# Mutations in a nanobody modelled against an archease domain protein

A phenylalanine, the only aromatic residue in the site, lay among acidic side chains on a helical surface beside a strand of the target, an archease domain-containing protein from Saccharopolyspora rectivirgula.

Target sequence: MSEGFRLLPHTADVRFEAWGPTREACLAQAVRAFTATFAEVSGAHPDQRRSVVLDAEQDEQLLLAALDELVFLLDTEDAVPVDVSAERTDGGALLQLWTTSVRVLRSTGAAPKAVSLHGLQFSRENDEWRCSVTLDV

Starting nanobody: QVQLQESGGGLVQAGGSLRLSCAASAAIFKNYAMGWYRQAPGKERAAAAAAAPNGDTDAADSVKGRFTISRDNAKNTVYLQMNSLKPEDTAVYYCAAIRDGPARRAYWGQGTQVTVSS

A model of the two together, with the target as the first chain:
């Protein structure tokens, strides 16, 4: 046997933490972290703004919904956020996303395919909001 | 910038008809349920009609038989045909795109005024 190949299983996860003085500030930092895991955003110019309303009974569901929408935009439109704002609403939050094509950004990592439920955390601790997120890449 | 573009509102006499249009991006149109909501003065926004991506439609009891929602997949546009209009149909009508999941995600249009005079 002088020639051959073998396929190896490959699973890579990327993790980040984010924080802020409010739930919405922390949520916005999580959106910024999402793109930063795989692309350089410094100097990026947005080409579209999107307003999405998130309704959730629990804070962790709100975070999951925000990040899952980012995966959706990447998958369906090649669009990624390069700027964000978040506001509290009665049912959850309103996100404003300034997006650009991922194709015009310098790649710095593997693009995420999904948000993992494992280890997903979003809560207030010591007068600070914090989250922990794992992305399947 | 808005992800949903509404048109077709206006002033109409009771018994008349209007057709509202809402254009969406291809991605939203294909993957989100599209619907029409309305908000009358002093009331909360309420569902009027909805069309799922699979083509299933539904309408609120108060407008059933008078309002018809339809989809034009070639133009990524949903329409609300409003017939036999009554003064109580006066409201701001909003197009919405909704996707369920662990939490609900929605895109909303800016709204179009419909006024039905006696």
């Amino acid at each position: 046997m002088s020639e051959g190949f073998r396929l190896l299983p490959h699973t890579a996860d990327v993790r980040f933490e984010a924080w802020g003085p409010t739930r919405e500030a922390c949520l916005a930092q999580a959106v910024r972290a999402f793109t930063a895991t795989f692309a350089e955003v410094s100097g990026a110019h947005p080409d579209q703004r999107r307003s999405v309303v998130l309704d959730a009974e629990q804070d962790e569901q709100l975070l999951l919904a925000a990040l899952d929408e980012l995966v959706f935009l990447l998958d369906t439109e090649d669009a990624v956020p390069v700027d964000v704002s978040a506001e509290r609403t009665d049912g959850g939050a309103l996100l404003q996303l300034w997006t650009t094509s991922v194709r015009v950004l310098r790649s710095t990592g593997a693009a995420p395919k999904a948000v993992s439920l494992h280890g997903l955390q979003f809560s207030r601790e010591n007068d600070e909001w914090r989250c922990s997120v794992t992305l399947d890449v | 910038q808005v992800q949903l573009q509404e048109s077709g509102g206006g002033l109409v006499q009771a018994g008349g008809s209007l057709r509202l249009s809402c254009a969406a991006s291809a991605a939203i149109f294909k993957n989100y349920a599209m619907g029409w909501y309305r908000q009358a003065p002093g009331k909360e926004r309420a569902a009027a009609a909805a069309a799922a991506p699979n083509g299933d439609t539904d309408a609120a009891d108060s407008v059933k038989g008078r309002f018809t929602i339809s989809r034009d997949n070639a133009k990524n546009t949903v329409y609300l045909q409003m017939n036999s209009l009554k003064p109580e149909d006066t409201a701001v009508y909003y197009c919405a795109a909704i996707r369920d999941g662990p939490a609900r995600r929605a895109y909303w249009g800016q709204g179009t005024q419909v006024t039905v005079s006696s």

All structures and effects were computed rather than measured, each effect by comparing predicted interfaces. Every mutant was made from and judged against the best design so far, called the reference. Numbering ran sequentially along each chain, not by an antibody scheme, and all mutations were in the binder.

## Tyr107Leu

Predicted affinity was greatly reduced with leucine in place of Tyr107 in CDR3. The tyrosine had rested against target Ser51, Val52 and Glu69 and hydrogen-bonded to Glu69. Leucine lacks both ring and hydroxyl, perhaps explaining why the mutant could not be placed reliably.

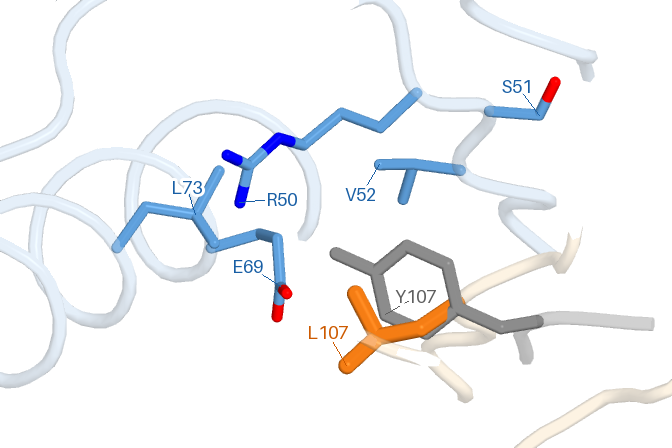
Leucine (orange) in place of Tyr107 (gray), with target residues including Ser51, Val52 and Glu69 (blue). Only one of the repeated predictions is pictured each time, with dashes for its possible hydrogen bonds; the text follows the consensus of the predictions, so the two can differ.

## Ala103Gly

With glycine in place of Ala103 in CDR3, modelled affinity went up, and the mutant became the reference. Alanine had contacted target Ala56 and Gln61, whereas glycine only grazed the surface. Binder Pro102 gained contact with target Asp68, so added flexibility may have let the loop settle.

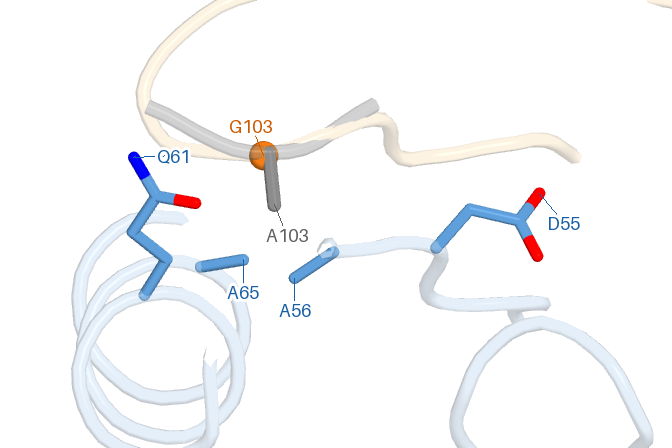
Glycine in place of Ala103, with target Asp55, Ala56, Gln61 and Ala65.

## Tyr32Ser and Ala106Tyr

Given serine in place of Tyr32 (CDR1) and tyrosine in place of Ala106 (CDR3), the binder was predicted to bind more tightly, and both were kept. Position 32 gave up target Glu69 and Phe72. Tyr106 retained the backbone hydrogen bond to target Val53 and added packing against Asp55, although neither mutation was tested alone.

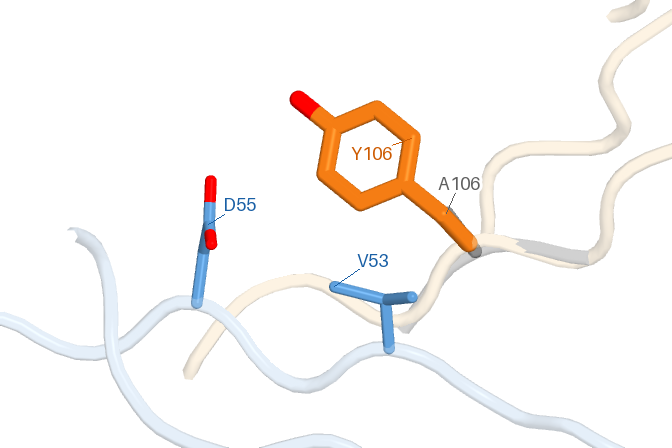
Tyrosine in place of Ala106, with target Val53 and Asp55.

## Arg99Asp, Pro102Lys and Tyr106Phe

Computed affinity was sharply reduced with aspartate in place of Arg99, lysine in place of Pro102 and phenylalanine in place of Tyr106, all in CDR3. No dependable complex emerged. Arg99 had formed a salt bridge with target Glu69, which aspartate would probably repel, while Pro102 had lain against target Leu64 and Asp68.

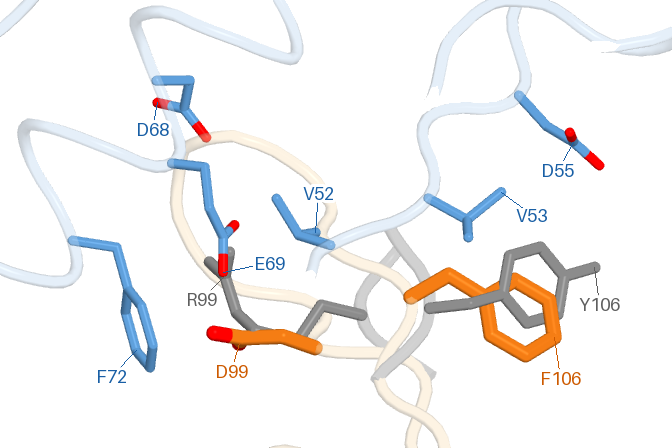
Mutant Phe106 and Asp99 overlaid on the reference pose, with target Val53, Asp55, Glu69 and Phe72.

## Arg99Tyr

With tyrosine in place of Arg99, predicted affinity went down steeply. Tyrosine still touched target Phe72 but lost the salt bridge to Glu69, and binder Asn31 parted from Phe72. This single mutation suggested that packing could not replace positive charge beside the acidic helix.

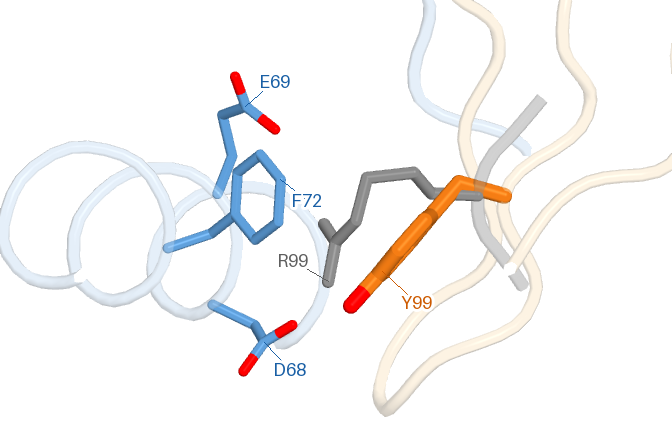
Tyrosine in place of Arg99, with target Asp68, Glu69 and Phe72.

## Tyr107Ala

Carrying alanine in place of Tyr107, the binder was expected to bind far less tightly. Alanine merely brushed target Ser51, apparently too short to restore the packing against Val52 and unable to supply the hydrogen bond to Glu69.

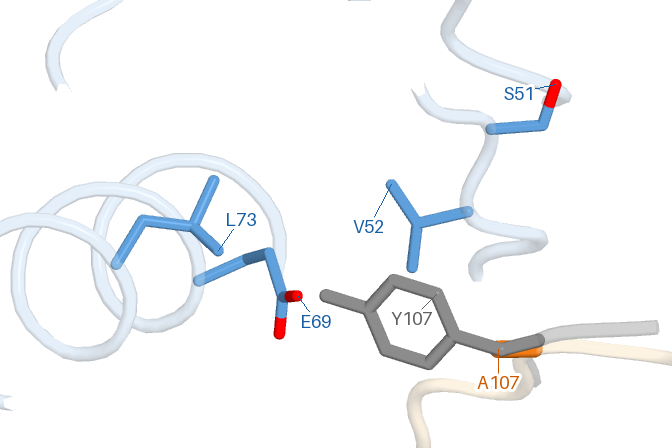
Alanine in place of Tyr107, with target Ser51, Val52 and Glu69.

## Gly103Pro, Arg104Ser and Arg105Ile

Modelled affinity was greatly reduced with proline in place of Gly103, serine in place of Arg104 and isoleucine in place of Arg105. This CDR3 mutant had no credible binding position. Loop stiffening may have contributed, as may losing the salt bridges from Arg105 to target Asp68 and Glu69.

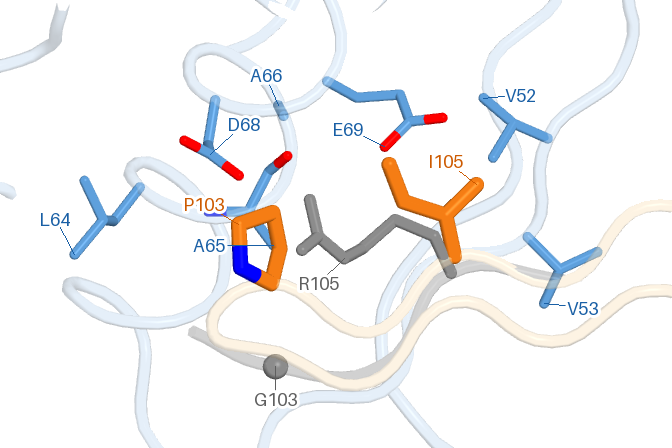
Mutant Ile105 and Pro103 overlaid on the reference pose, with target Ala65, Asp68 and Glu69.

## Ala27Leu, Arg99Ile and Tyr106Asn

With leucine in place of Ala27 (CDR1), isoleucine in place of Arg99 and asparagine in place of Tyr106, computed affinity fell sharply. The binder's placement became uncertain. Ala27 had touched target Glu77, and Tyr106 target Asp55, but losing Arg99 was a plausible cause, given its earlier replacement alone.

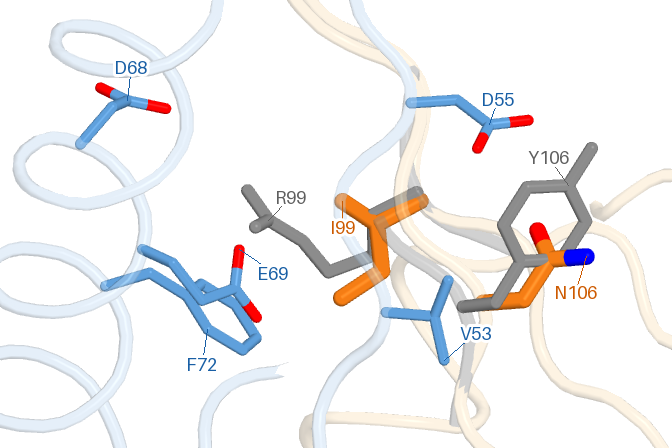
Mutant Ile99 and Asn106 overlaid on the reference pose, with target Asp55, Glu69 and Phe72.

## Asn31Val, Arg99Thr and Tyr106Phe

Given valine in place of Asn31 (CDR1), threonine in place of Arg99 and phenylalanine in place of Tyr106, the binder was predicted to bind far less tightly. No trustworthy arrangement was found. Asn31 and Arg99 had both leaned on target Phe72, and short, neutral threonine could not reproduce the arginine's salt bridge.

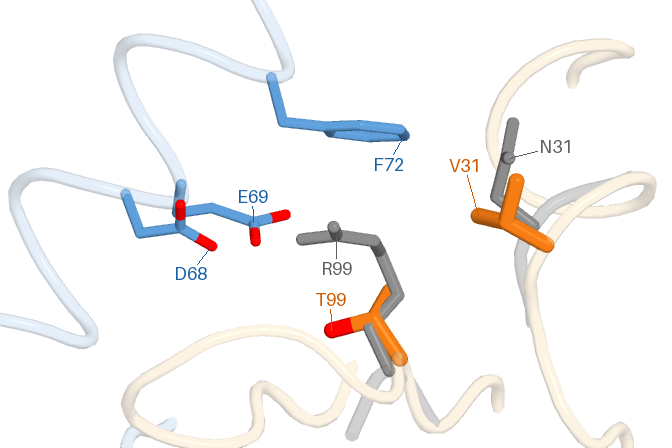
Mutant Val31 and Thr99 overlaid on the reference pose, with target Asp68, Glu69 and Phe72.

## Ala27Gly, Arg105His and Tyr106Thr

Predicted affinity improved with glycine in place of Ala27, histidine in place of Arg105 and threonine in place of Tyr106, and this mutant became the reference. His105 exchanged the arginine's salt bridges for a hydrogen bond to target Glu69 while staying against Leu54 and Ala65. Thr106 kept the backbone bond to target Val53, and Gly27 lost contact with target Glu77.

Elsewhere, binder Gln3 and Pro102 gained hydrogen bonds to target Ser51 and Gln61, respectively. Smaller side chains may have allowed a closer fit, but their separate effects were unresolved.

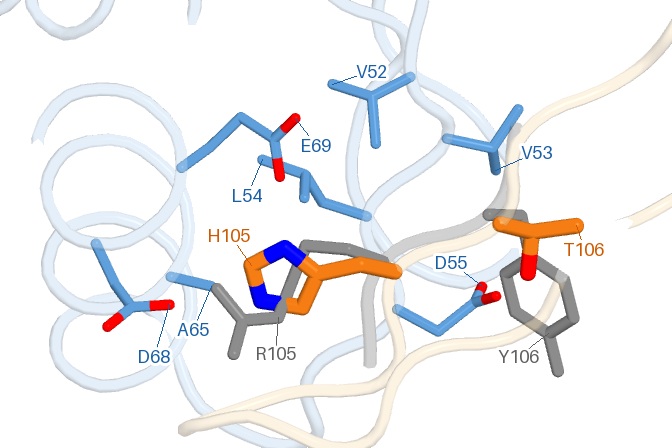
Histidine in place of Arg105 and threonine in place of Tyr106, with target Val53, Leu54, Ala65 and Glu69.

## Asn31Trp, Arg99Leu and Thr106Trp

With tryptophan in place of both Asn31 and Thr106 and leucine in place of Arg99, modelled affinity went down steeply. The complex could not be modelled with confidence. Arg99 had bridged to target Asp68 and Glu69 in the new reference, so lost charge pairing probably contributed, perhaps alongside crowding by the tryptophans.

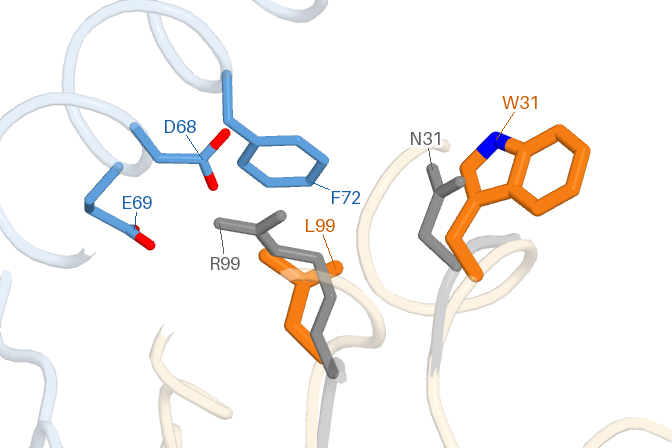
Mutant Leu99 and Trp31 overlaid on the reference pose, with target Asp68, Glu69 and Phe72.

## Arg104Thr, His105Leu and Thr106Ala

Carrying threonine in place of Arg104, leucine in place of His105 and alanine in place of Thr106, the binder was expected to bind far less tightly. CDR3 slid along the target strand: position 104 paired with Val53 instead of Asp55, and position 106 with Ser51 instead of Val53. The lost bond from His105 to target Glu69 may have helped set the original register.

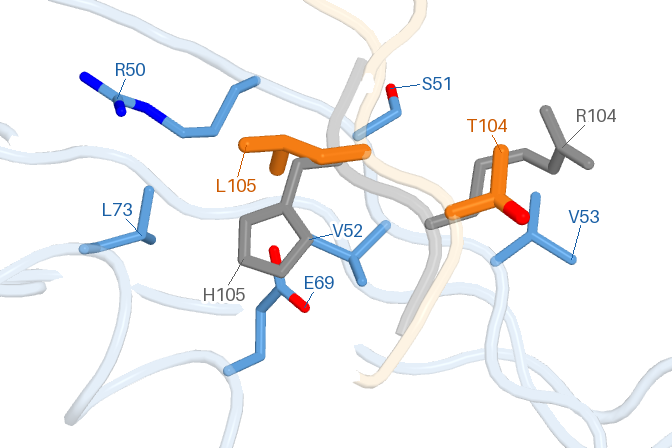
Mutant Leu105 and Thr104 with target Arg50, Val52 and Val53, the reference binder overlaid on the new pose.

## Asp56Ser, Arg104Ile and Thr106Ala

Computed affinity was reduced with serine in place of Asp56 (CDR2), isoleucine in place of Arg104 and alanine in place of Thr106. Position 56 made no lasting contact in either form, and the backbone bonds to target Asp55 and Val53 survived. Binder Gln1 lost a hydrogen bond while CDR1 gained others, so the contacts did not clearly explain the decline.

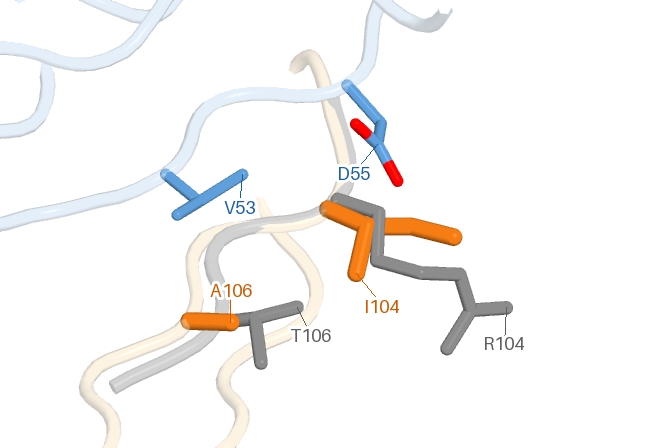
Isoleucine in place of Arg104 and alanine in place of Thr106, with target Val53 and Asp55.

## Ile28Phe, Pro102Tyr and His105Tyr

With phenylalanine in place of Ile28 (CDR1) and tyrosine in place of both Pro102 and His105, predicted affinity dropped sharply. Phe28 added packing around target Phe72, and Tyr102 preserved the proline's contacts. However, Tyr105 hydrogen-bonded to the backbone of target Ala65 instead of to Glu69, and binder Arg99 lost its bridge to Asp68. These polar losses may have outweighed the extra packing.

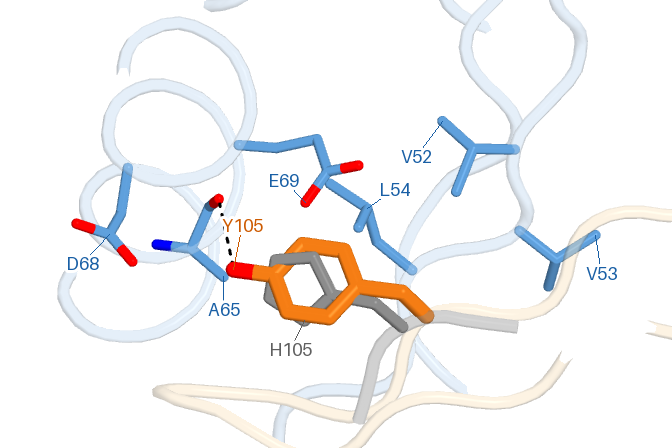
Tyrosine in place of His105, with target Leu54, Ala65 and Glu69.

## Arg99Ser, Pro102Asp and Arg104Tyr

Given serine in place of Arg99, aspartate in place of Pro102 and tyrosine in place of Arg104, the binder was predicted to bind far less tightly. It found no convincing position on the target. Removing arginines while adding a carboxylate near target Asp68 probably suited the acidic surface poorly.

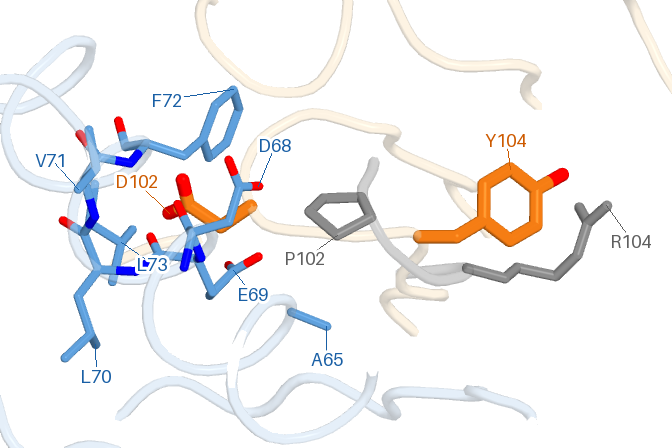
Mutant Tyr104 and Asp102 overlaid on the reference pose, with target Asp68, Glu69 and Phe72.

## Gly103His and His105Tyr

Modelled affinity was greatly reduced with histidine in place of Gly103 and tyrosine in place of His105. The binder shifted, taking Tyr105 from target Leu54 and Ala65 toward Phe72 and Leu73, and binder Arg99 lost its bridge to Asp68. The larger side chains may not have fitted the original arrangement.

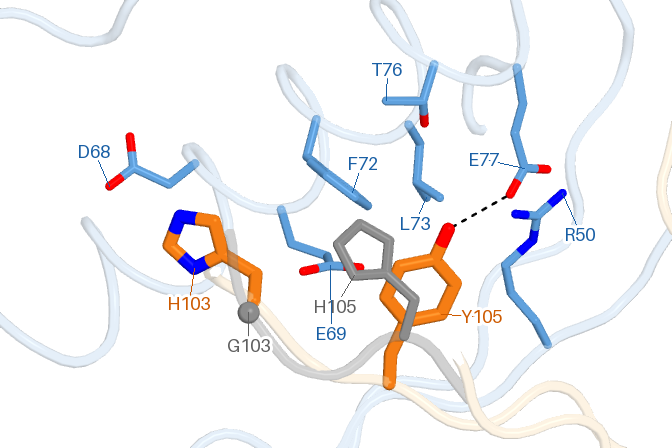
Mutant Tyr105 and His103 with target Glu69, Phe72 and Leu73, the reference binder overlaid on the new pose.

## The final design and the target's preferences

The best design carried Gly27, Ser32, Gly103, His105 and Thr106. Its interface was confidently modelled, and its predicted binding was far better than that of the starting nanobody.

Final nanobody: QVQLQESGGGLVQAGGSLRLSCAASAGIFKNSAMGWYRQAPGKERAAAAAAAPNGDTDAADSVKGRFTISRDNAKNTVYLQMNSLKPEDTAVYYCAAIRDGPGRHTYWGQGTQVTVSS

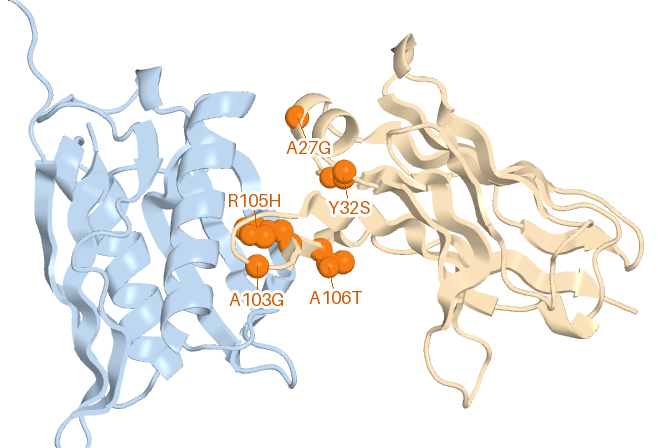
The final complex, with the target pale blue, the binder pale orange and side chains differing from the start as orange spheres.

The predictions favored a CDR3 that paired its backbone at positions 104 and 106 with target Asp55 and Val53 while presenting polar side chains to the acidic helix. Single mutants supported arginine at 99, beside target Asp68, Glu69 and Phe72, tyrosine at 107, against Val52 and Glu69, and glycine at 103. Combined mutants gave less direct support for a compact hydrogen-bonding ring at 105 and proline at 102, while position 106 accepted varied side chains.

The predictions argued against removing the charge at 99 or using aliphatic residues at 107. More tentatively, they disfavored acidic residues facing the helix, bulk at 103, and tyrosine or aliphatic residues at 105.